The surface this nanobody covered on its target, listed as type IV secretion system putative lipoprotein virB7, combined strands bearing acidic and aromatic side chains with loops carrying glycines, asparagines and several hydrophobic residues.

Target: MKKIFLLAAVALVALSGCNAPKDGYELVWADEFEQDGAPNPENWTYELMRKGQVNNEEQEYVESLDNAWVEDGILHIKAIKDGDRITSARLISQGKQSWTYGRVEARLKVPAGLGVWPAFWMLPNKSQYGGWPRCGEIDIMEFVGYQPTTIHGTIHTGKYNHMIGTQKGTNTQVPTCTEDYHIYTLDWTPENITISVDGNAYFSFDNDGAGDPGTWPFDQPFYIIMNVAFGGGWGGAEGVDYNVLPAEMLVDWVRVYQKTAE

Starting nanobody: QVQLVETGGGLVQAGGSLRLSCATSGFILRLYIAGWYRQAPGKERELVASIDPDGNTYYADSVKGRFTISRDNAKNTISLEMNSLKPDDTAVYYCNIRVMRETEPLNWGQGTQVTVSS

Predicted structure:
Amino acid sequence: MKKIFLLAAVALVALSGCNAPKDGYELVWADEFEQDGAPNPENWTYELMRKGQVNNEEQEYVESLDNAWVEDGILHIKAIKDGDRITSARLISQGKQSWTYGRVEARLKVPAGLGVWPAFWMLPNKSQYGGWPRCGEIDIMEFVGYQPTTIHGTIHTGKYNHMIGTQKGTNTQVPTCTEDYHIYTLDWTPENITISVDGNAYFSFDNDGAGDPGTWPFDQPFYIIMNVAFGGGWGGAEGVDYNVLPAEMLVDWVRVYQKTAE
Amino acid sequence: QVQLVETGGGLVQAGGSLRLSCATSGFILRLYIAGWYRQAPGKERELVASIDPDGNTYYADSVKGRFTISRDNAKNTISLEMNSLKPDDTAVYYCNIRVMRETEPLNWGQGTQVTVSS
Repeated sequence: MKKIFLLAAVALVALSGCNAPKDGYELVWADEFEQDGAPNPENWTYELMRKGQVNNEEQEYVESLDNAWVEDGILHIKAIKDGDRITSARLISQGKQSWTYGRVEARLKVPAGLGVWPAFWMLPNKSQYGGWPRCGEIDIMEFVGYQPTTIHGTIHTGKYNHMIGTQKGTNTQVPTCTEDYHIYTLDWTPENITISVDGNAYFSFDNDGAGDPGTWPFDQPFYIIMNVAFGGGWGGAEGVDYNVLPAEMLVDWVRVYQKTAE
Repeated sequence: QVQLVETGGGLVQAGGSLRLSCATSGFILRLYIAGWYRQAPGKERELVASIDPDGNTYYADSVKGRFTISRDNAKNTISLEMNSLKPDDTAVYYCNIRVMRETEPLNWGQGTQVTVSS
């Protein structure tokens, strides 16, 4: 009887302490990946894309448990070479889970290898401002295998995008990003976007206050995307090594926090 | 060896048309963002148009609706169709390539002169 009461008390305290963020943020959504099998269909859709549909990437994105599945509290997203065919997964929360403002973070480990291009990023759920890049893009984490210790954080807008080399972002060194889990965090307010790794902010982008969606389209709901690309215009910029496949990104959890109304 | 060579410049009357071509060699064109810049006398070089690997395009406001960028990855060419030309379009036109996610161009051509008479 004392053992049962002690376990219940510890579990209650641990749950309260683990899920209560600092700074007045409250947890509003999470996927802890606790149910083995397919990624939870209330949160995730497999987005289907043909080879080269975006960025001249070498994989196709398919709906298969070989390319994305949950096992032992971990989401696996895996690029696989089968003959000349490369398959992977792109999981999106569009139409299921989206947010305007908050702390959006994931604990994940990126794959190593020349040609891999894993990402954790966001697009608008239903754009009010037309198509890309005017609609906005928030890249919380991008990694390319030819830069094996470097993590990138970037935003794209109508005025700030890679078509014209004006995208806003920077990078940081995370020497163990392919060997250990790290926490990749977006802090997103009406006034600012800040991107951090393990609590260390390295990129900050202010709303200029002009009311121009061409510089700030981030006042609308965005959804989460997680994928592993291979090759393409950035991942393949220094060539690819097909022997690094299969390559997988491992995701321990994804969490979203928002401030309570004042 | 990476090379970009512009052709198709010349003298044209206002309201006329020209088609610029950029022959590329020594790299896989389809992987890069391709661009056309221009530089008028005494001015800084400015981006006129760009096209990424997905076919997304950008145009400067001064040329939007009049100019069209395209690429033929099989022929290793980048093109700029210029219609309804104005004297203000007079410049040396340069093609370039840039790695996606990088801000600096990797390589430039030598340029081709476009002169629009009134």

All structures and binding effects here came from computed models of the complex, not from measurements. Numbering is sequential along each chain, rather than by an antibody scheme. Each round modified the parent, meaning the best design so far.

## Round 1: Arg30 to Ser

Arg30 in CDR1 rested against target Asn56. With serine there, the parent's predicted affinity was retained. Ser30 hydrogen-bonded to the same asparagine, apparently an even trade, and was not kept.

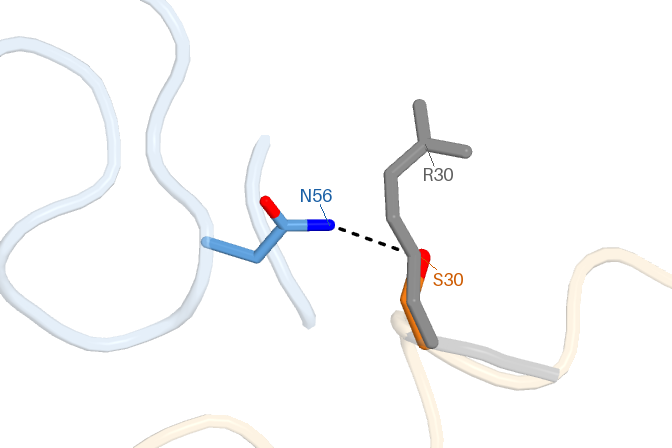
Arg30 to Ser beside target Asn56, with the old side chain gray, the new one orange and target residues blue. Here and below, any dashes link polar atoms that lie close in one sampled model; the text goes by what most predictions agree on, which may be fewer bonds.

## Round 2: Pro53 to Ile, Met100 to Leu

Pro53 in CDR2 touched target Asn55, while Met100 in CDR3 met target Asn55, His162 and Gly233. The predicted outcome was a gain, and this became the parent.

Ile53 added target Asn56, Leu100 exchanged target Gly233 for Trp117 and Trp234, and binder Arg98 picked up target Ile164 and Gly165. Branched hydrocarbons may have fitted more snugly, but neither substitution was tested alone.

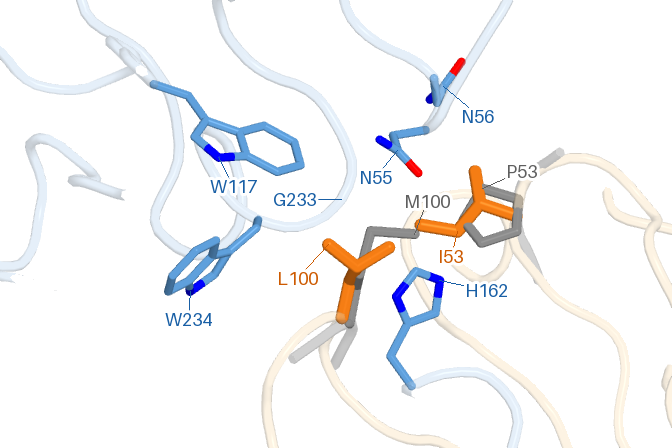
Pro53 to Ile and Met100 to Leu among target Asn55, Asn56, Trp117 and Trp234.

## Round 3: Leu100 to Tyr

Leu100 sat among target Asn55, Trp117, His162 and Trp234. The tyrosine variant was a weaker predicted binder than the parent. It kept those neighbors and added Gly233, but binder Arg101 lost its hydrogen bond to target His162, suggesting that the larger ring crowded the site.

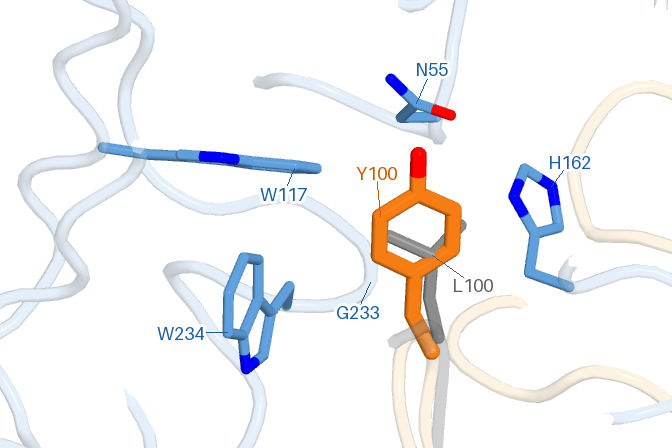
Leu100 to Tyr near target Trp117, His162, Gly233 and Trp234.

## Round 4: Ser50 to Lys

Ser50 in CDR2 hydrogen-bonded to the backbone of target Met163. When lysine was introduced, predicted binding was greatly weakened. No reliable binding orientation emerged; a long, charged side chain may be hard to accommodate beside the target's hydrophobic Met163 and Ile164.

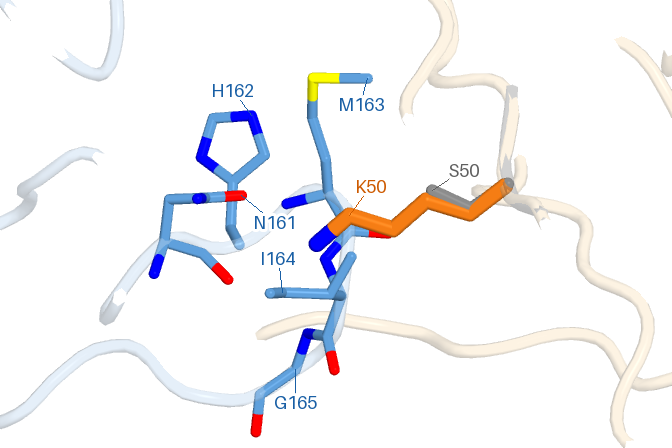
Ser50 to Lys, overlaid on the parent's pose, beside target Met163 and Ile164.

## Round 5: Ser50 to Leu

This substitution also removed the serine's bond to target Met163. Predicted affinity stayed about level, and the parent stood.

Leu50 lay against target Met163 and Ile164, and binder Tyr58 gained contact with that methionine. However, binder Leu47 and Arg98 lost packing on the same loop, perhaps cancelling the benefit.

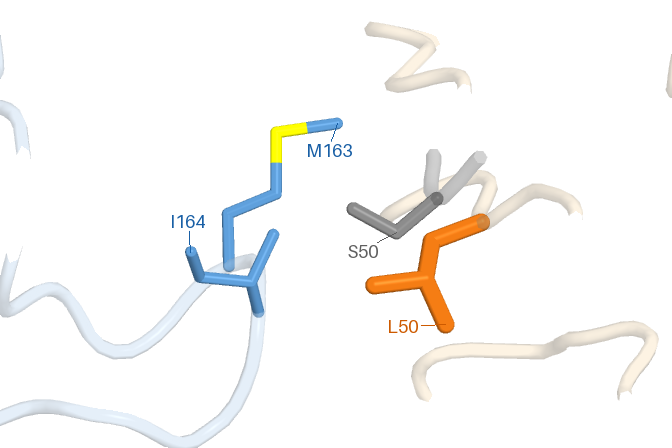
Ser50 to Leu beside target Met163 and Ile164.

## Round 6: Asp54 to His, Tyr58 to Leu

In CDR2, Asp54 touched target Val54 and hydrogen-bonded to the backbone of target Asn55, while Tyr58 leaned on target Ile164. Against the parent, the computed outcome was a large loss. The nanobody could not be placed with confidence, and either a broken hydrogen bond or the missing aromatic ring could have been responsible.

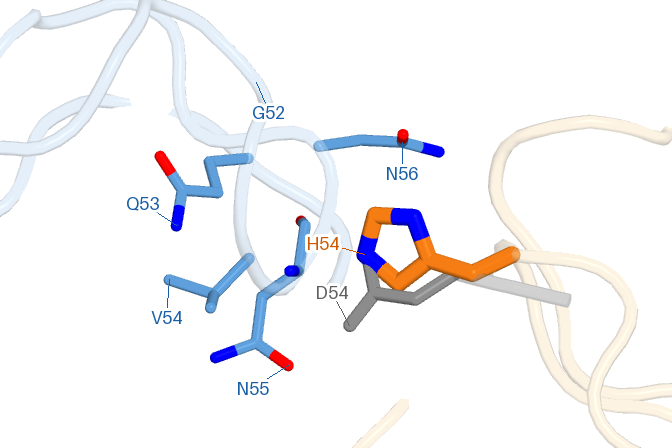
Asp54 to His beside the target loop from Gly52 to Asn56.

## Round 7: Ile33 to Phe

Ile33 in CDR1 contacted target His162. The phenylalanine variant was modelled as a weaker binder than the parent. Its ring also reached target Met163, but binder Arg98 lost target Ile164, so the extra bulk may have disturbed neighboring packing.

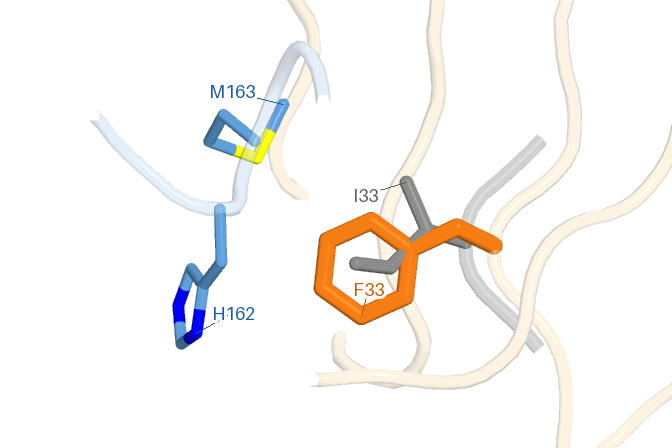
Ile33 to Phe beside target His162 and Met163.

## Round 8: Leu31 to Pro

Leu31 in CDR1 lay against target Asn56. With proline introduced, predicted binding weakened. Pro31 only grazed target Gly233, and although binder Arg30 gained a hydrogen bond to target Asn56, binder Arg98 lost target Gly165. Proline probably offered too little reach or constrained the loop.

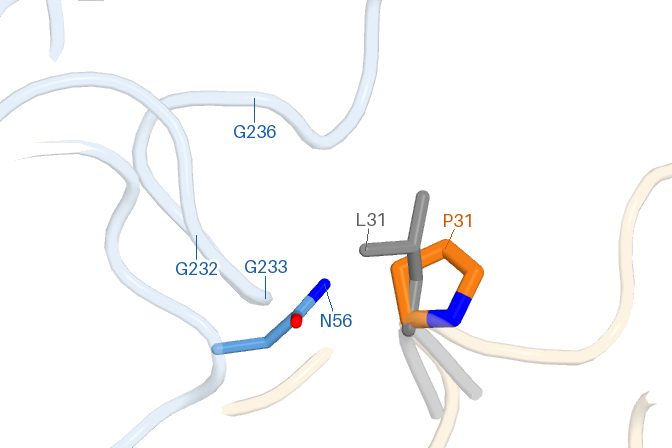
Leu31 to Pro near target Asn56, Gly232, Gly233 and Gly236.

## Round 9: Arg101 to Trp

Arg101 in CDR3 formed salt bridges with target Glu137, Asp139 and Glu142. It also touched target Trp234 and hydrogen-bonded to target His162 and, through its backbone, Gln167. With tryptophan, predicted affinity fell far below the parent's. No dependable complex emerged, possibly because the rigid ring could not fit where the flexible arginine had.

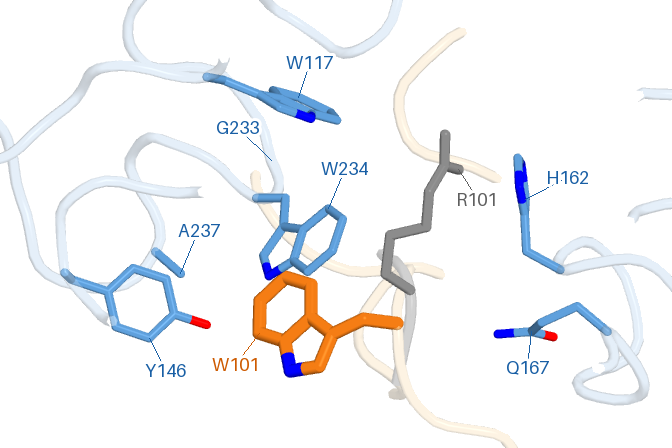
Arg101 to Trp near target Trp117, His162, Gln167 and Trp234.

## Round 10: Arg101 to Met

Methionine likewise removed the charge facing the target's acidic cluster. The predicted outcome was a wash, and arginine stayed. Met101 kept the backbone bond to target Gln167 and nestled against target Thr154, His156, His162 and Trp234. Flexible hydrophobic packing apparently could stand in for the salt bridges.

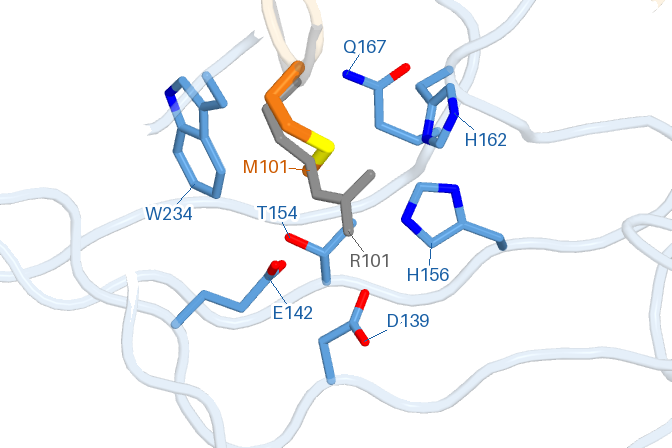
Arg101 to Met among target Asp139, Glu142, Thr154, His156 and Trp234.

## Round 11: Asp54 to Asn, Leu100 to Phe

Asp54 bonded to the backbone of target Asn55, and Leu100 contacted target Trp117 and Trp234. The double variant was a much weaker predicted binder than the parent. It gave no trustworthy structure, leaving lost charge and added bulk as inseparable explanations.

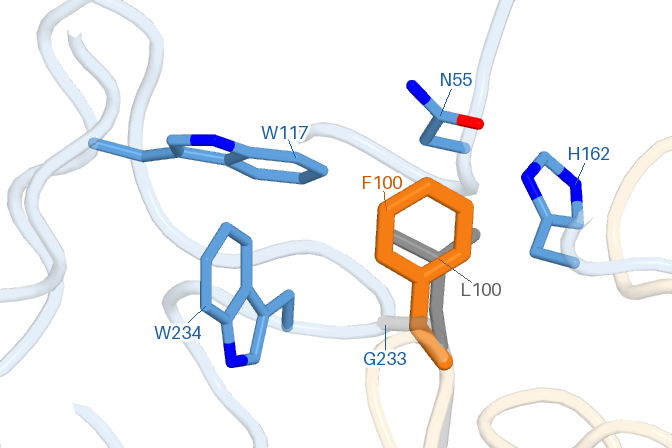
Leu100 to Phe near target Asn55, Trp117, His162 and Trp234.

## Round 12: Leu100 to Tyr, Glu102 to Ser

Leu100 sat against the target's tryptophans, whereas Glu102 in CDR3 only brushed target Gly165 and Gln167. With both substitutions introduced, predicted binding weakened sharply.

Both new residues kept the same neighbors, but binder Arg101 lost its bond to target His162, and binder Ile53 lost target Asn56. These changes hardly explain why the drop exceeded that of tyrosine alone.

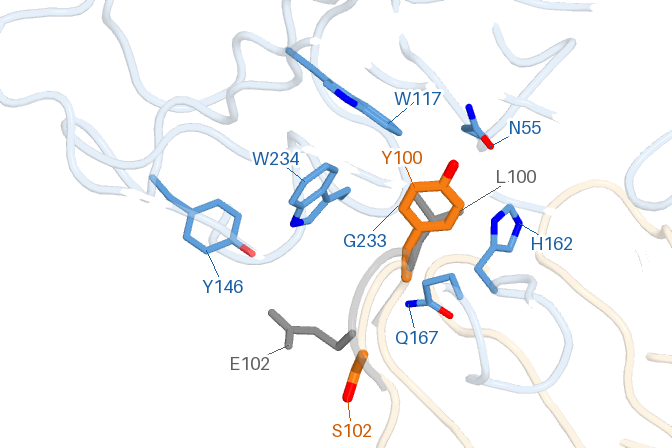
Leu100 to Tyr and Glu102 to Ser near target Trp117, His162, Gln167 and Trp234.

## Round 13: Tyr32 to Lys, Leu100 to Tyr

Tyr32 in CDR1 had no consistent target contact, while Leu100 occupied the aromatic patch. Predicted affinity diminished relative to the parent.

Lys32 skimmed target Ala237, and Tyr100 gained a hydrogen bond to target Asn55. As in every Tyr100 variant, binder Arg101 lost its bond to target His162, again suggesting crowding.

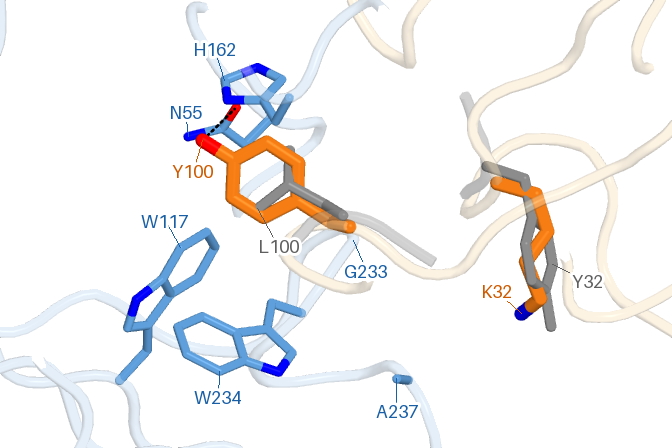
Tyr32 to Lys and Leu100 to Tyr near target Asn55, His162, Trp234 and Ala237.

## Round 14: Ile33 to Ser

Ile33 rested on target His162. The computed outcome was a large loss against the parent, with no convincing bound arrangement. Taken with the phenylalanine result, this suggested a need for a medium-sized hydrophobic side chain.

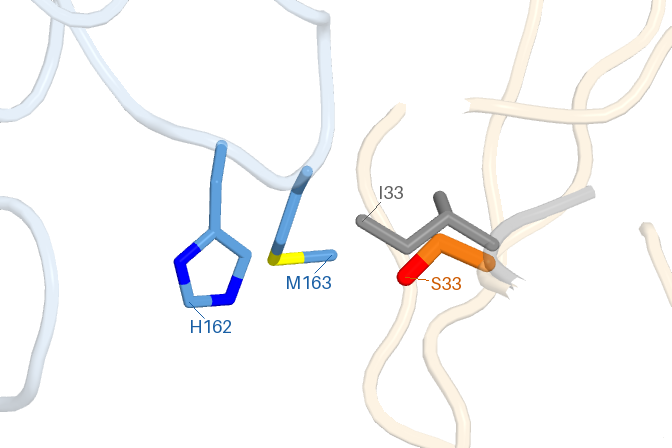
Ile33 to Ser, overlaid on the parent's pose, beside target His162 and Met163.

## Round 15: Arg30 to Ser

In this parent, Arg30 only grazed target Asn56. The serine variant was a stronger predicted binder and became the parent.

Ser30 hydrogen-bonded to that asparagine, and binder Leu31 gained target Gly232. Unlike in round 1, arginine had little contact to give up, which may explain the different result.

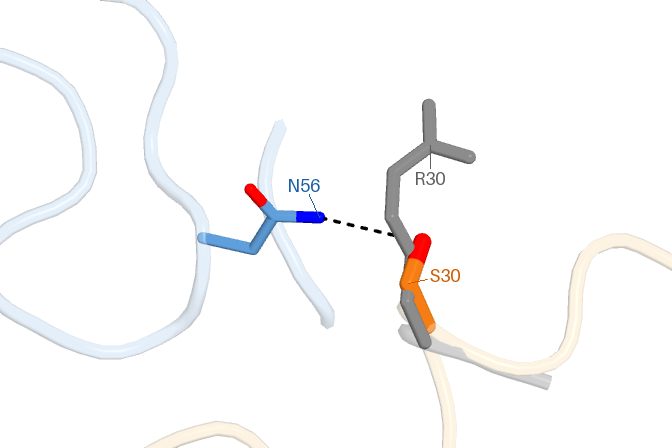
Arg30 to Ser beside target Asn56.

## Round 16: Ser50 to Ile

Ser50 still bonded to the backbone of target Met163. When isoleucine was introduced, predicted binding improved, and the substitution was kept.

Ile50 and binder Tyr58 both settled against that methionine, while the binder's own Asn56 lost contact with it. Isoleucine preserved the binder Leu47 and Arg98 contacts that leucine had disrupted, suggesting a better shape, although the parents differed.

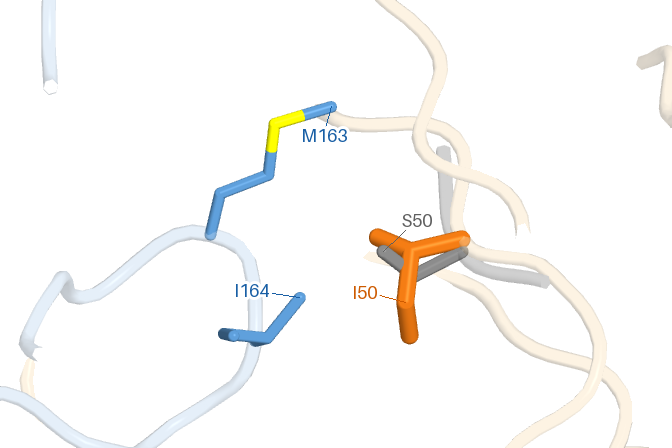
Ser50 to Ile beside target Met163 and Ile164.

## Round 17: Tyr58 to Asp, Arg101 to Lys

Tyr58 covered target Met163 and Ile164, while Arg101 engaged the acidic cluster. Predicted affinity dropped below the parent's.

Asp58 retained only target Met163. Lys101 bridged to target Asp139 and Glu142 and touched Trp117, but lost Glu137 and His162. Binder Ile33 also lost target His162, though binder Leu31 and Leu100 gained target Gly233. Reduced hydrophobic cover or lysine's more limited hydrogen bonding could have contributed.

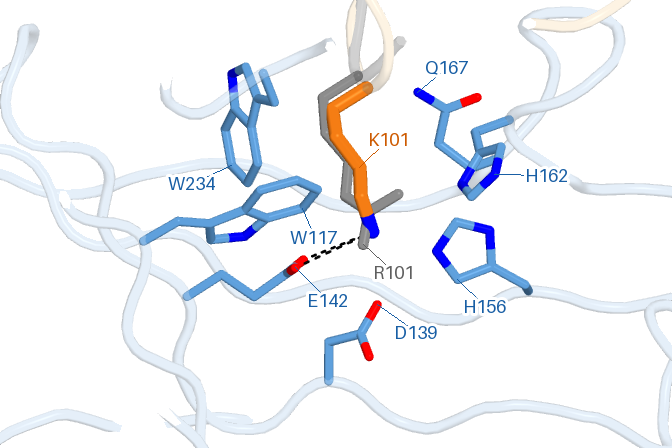
Arg101 to Lys among target Trp117, Asp139, Glu142 and His162.

## What the predictions favored

The best design came from round 16. With Arg30 to Ser, Ser50 to Ile, Pro53 to Ile and Met100 to Leu, it was predicted to bind far better than the start, through a confidently modelled interface.

Final nanobody: QVQLVETGGGLVQAGGSLRLSCATSGFILSLYIAGWYRQAPGKERELVAIIDIDGNTYYADSVKGRFTISRDNAKNTISLEMNSLKPDDTAVYYCNIRVLRETEPLNWGQGTQVTVSS

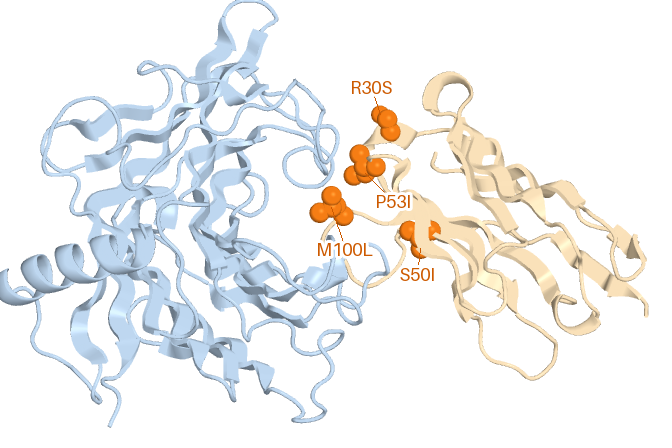
The final complex, with the target pale blue, the binder pale orange and substituted side chains as orange spheres.

In CDR3, the predictions favored leucine at 100 against target Trp117 and Trp234, and a long, flexible residue at 101: arginine for the acidic cluster or methionine for nearby packing. The target's His162 to Ile164 stretch suited hydrophobic cover from binder Ile33, Leu47, Ile50 and Tyr58, with Arg98 bonding to its backbone. The target's Val54 to Asn56 stretch suited hydrogen bonds from binder Ser30 and Asp54, plus packing from Leu31 and Ile53.

The models argued against aromatic bulk at binder positions 33, 100 and 101, serine at 33, lysine at 50 and proline at 31. Keeping Asp54 and Tyr58 looked prudent, although they were changed only in double substitutions.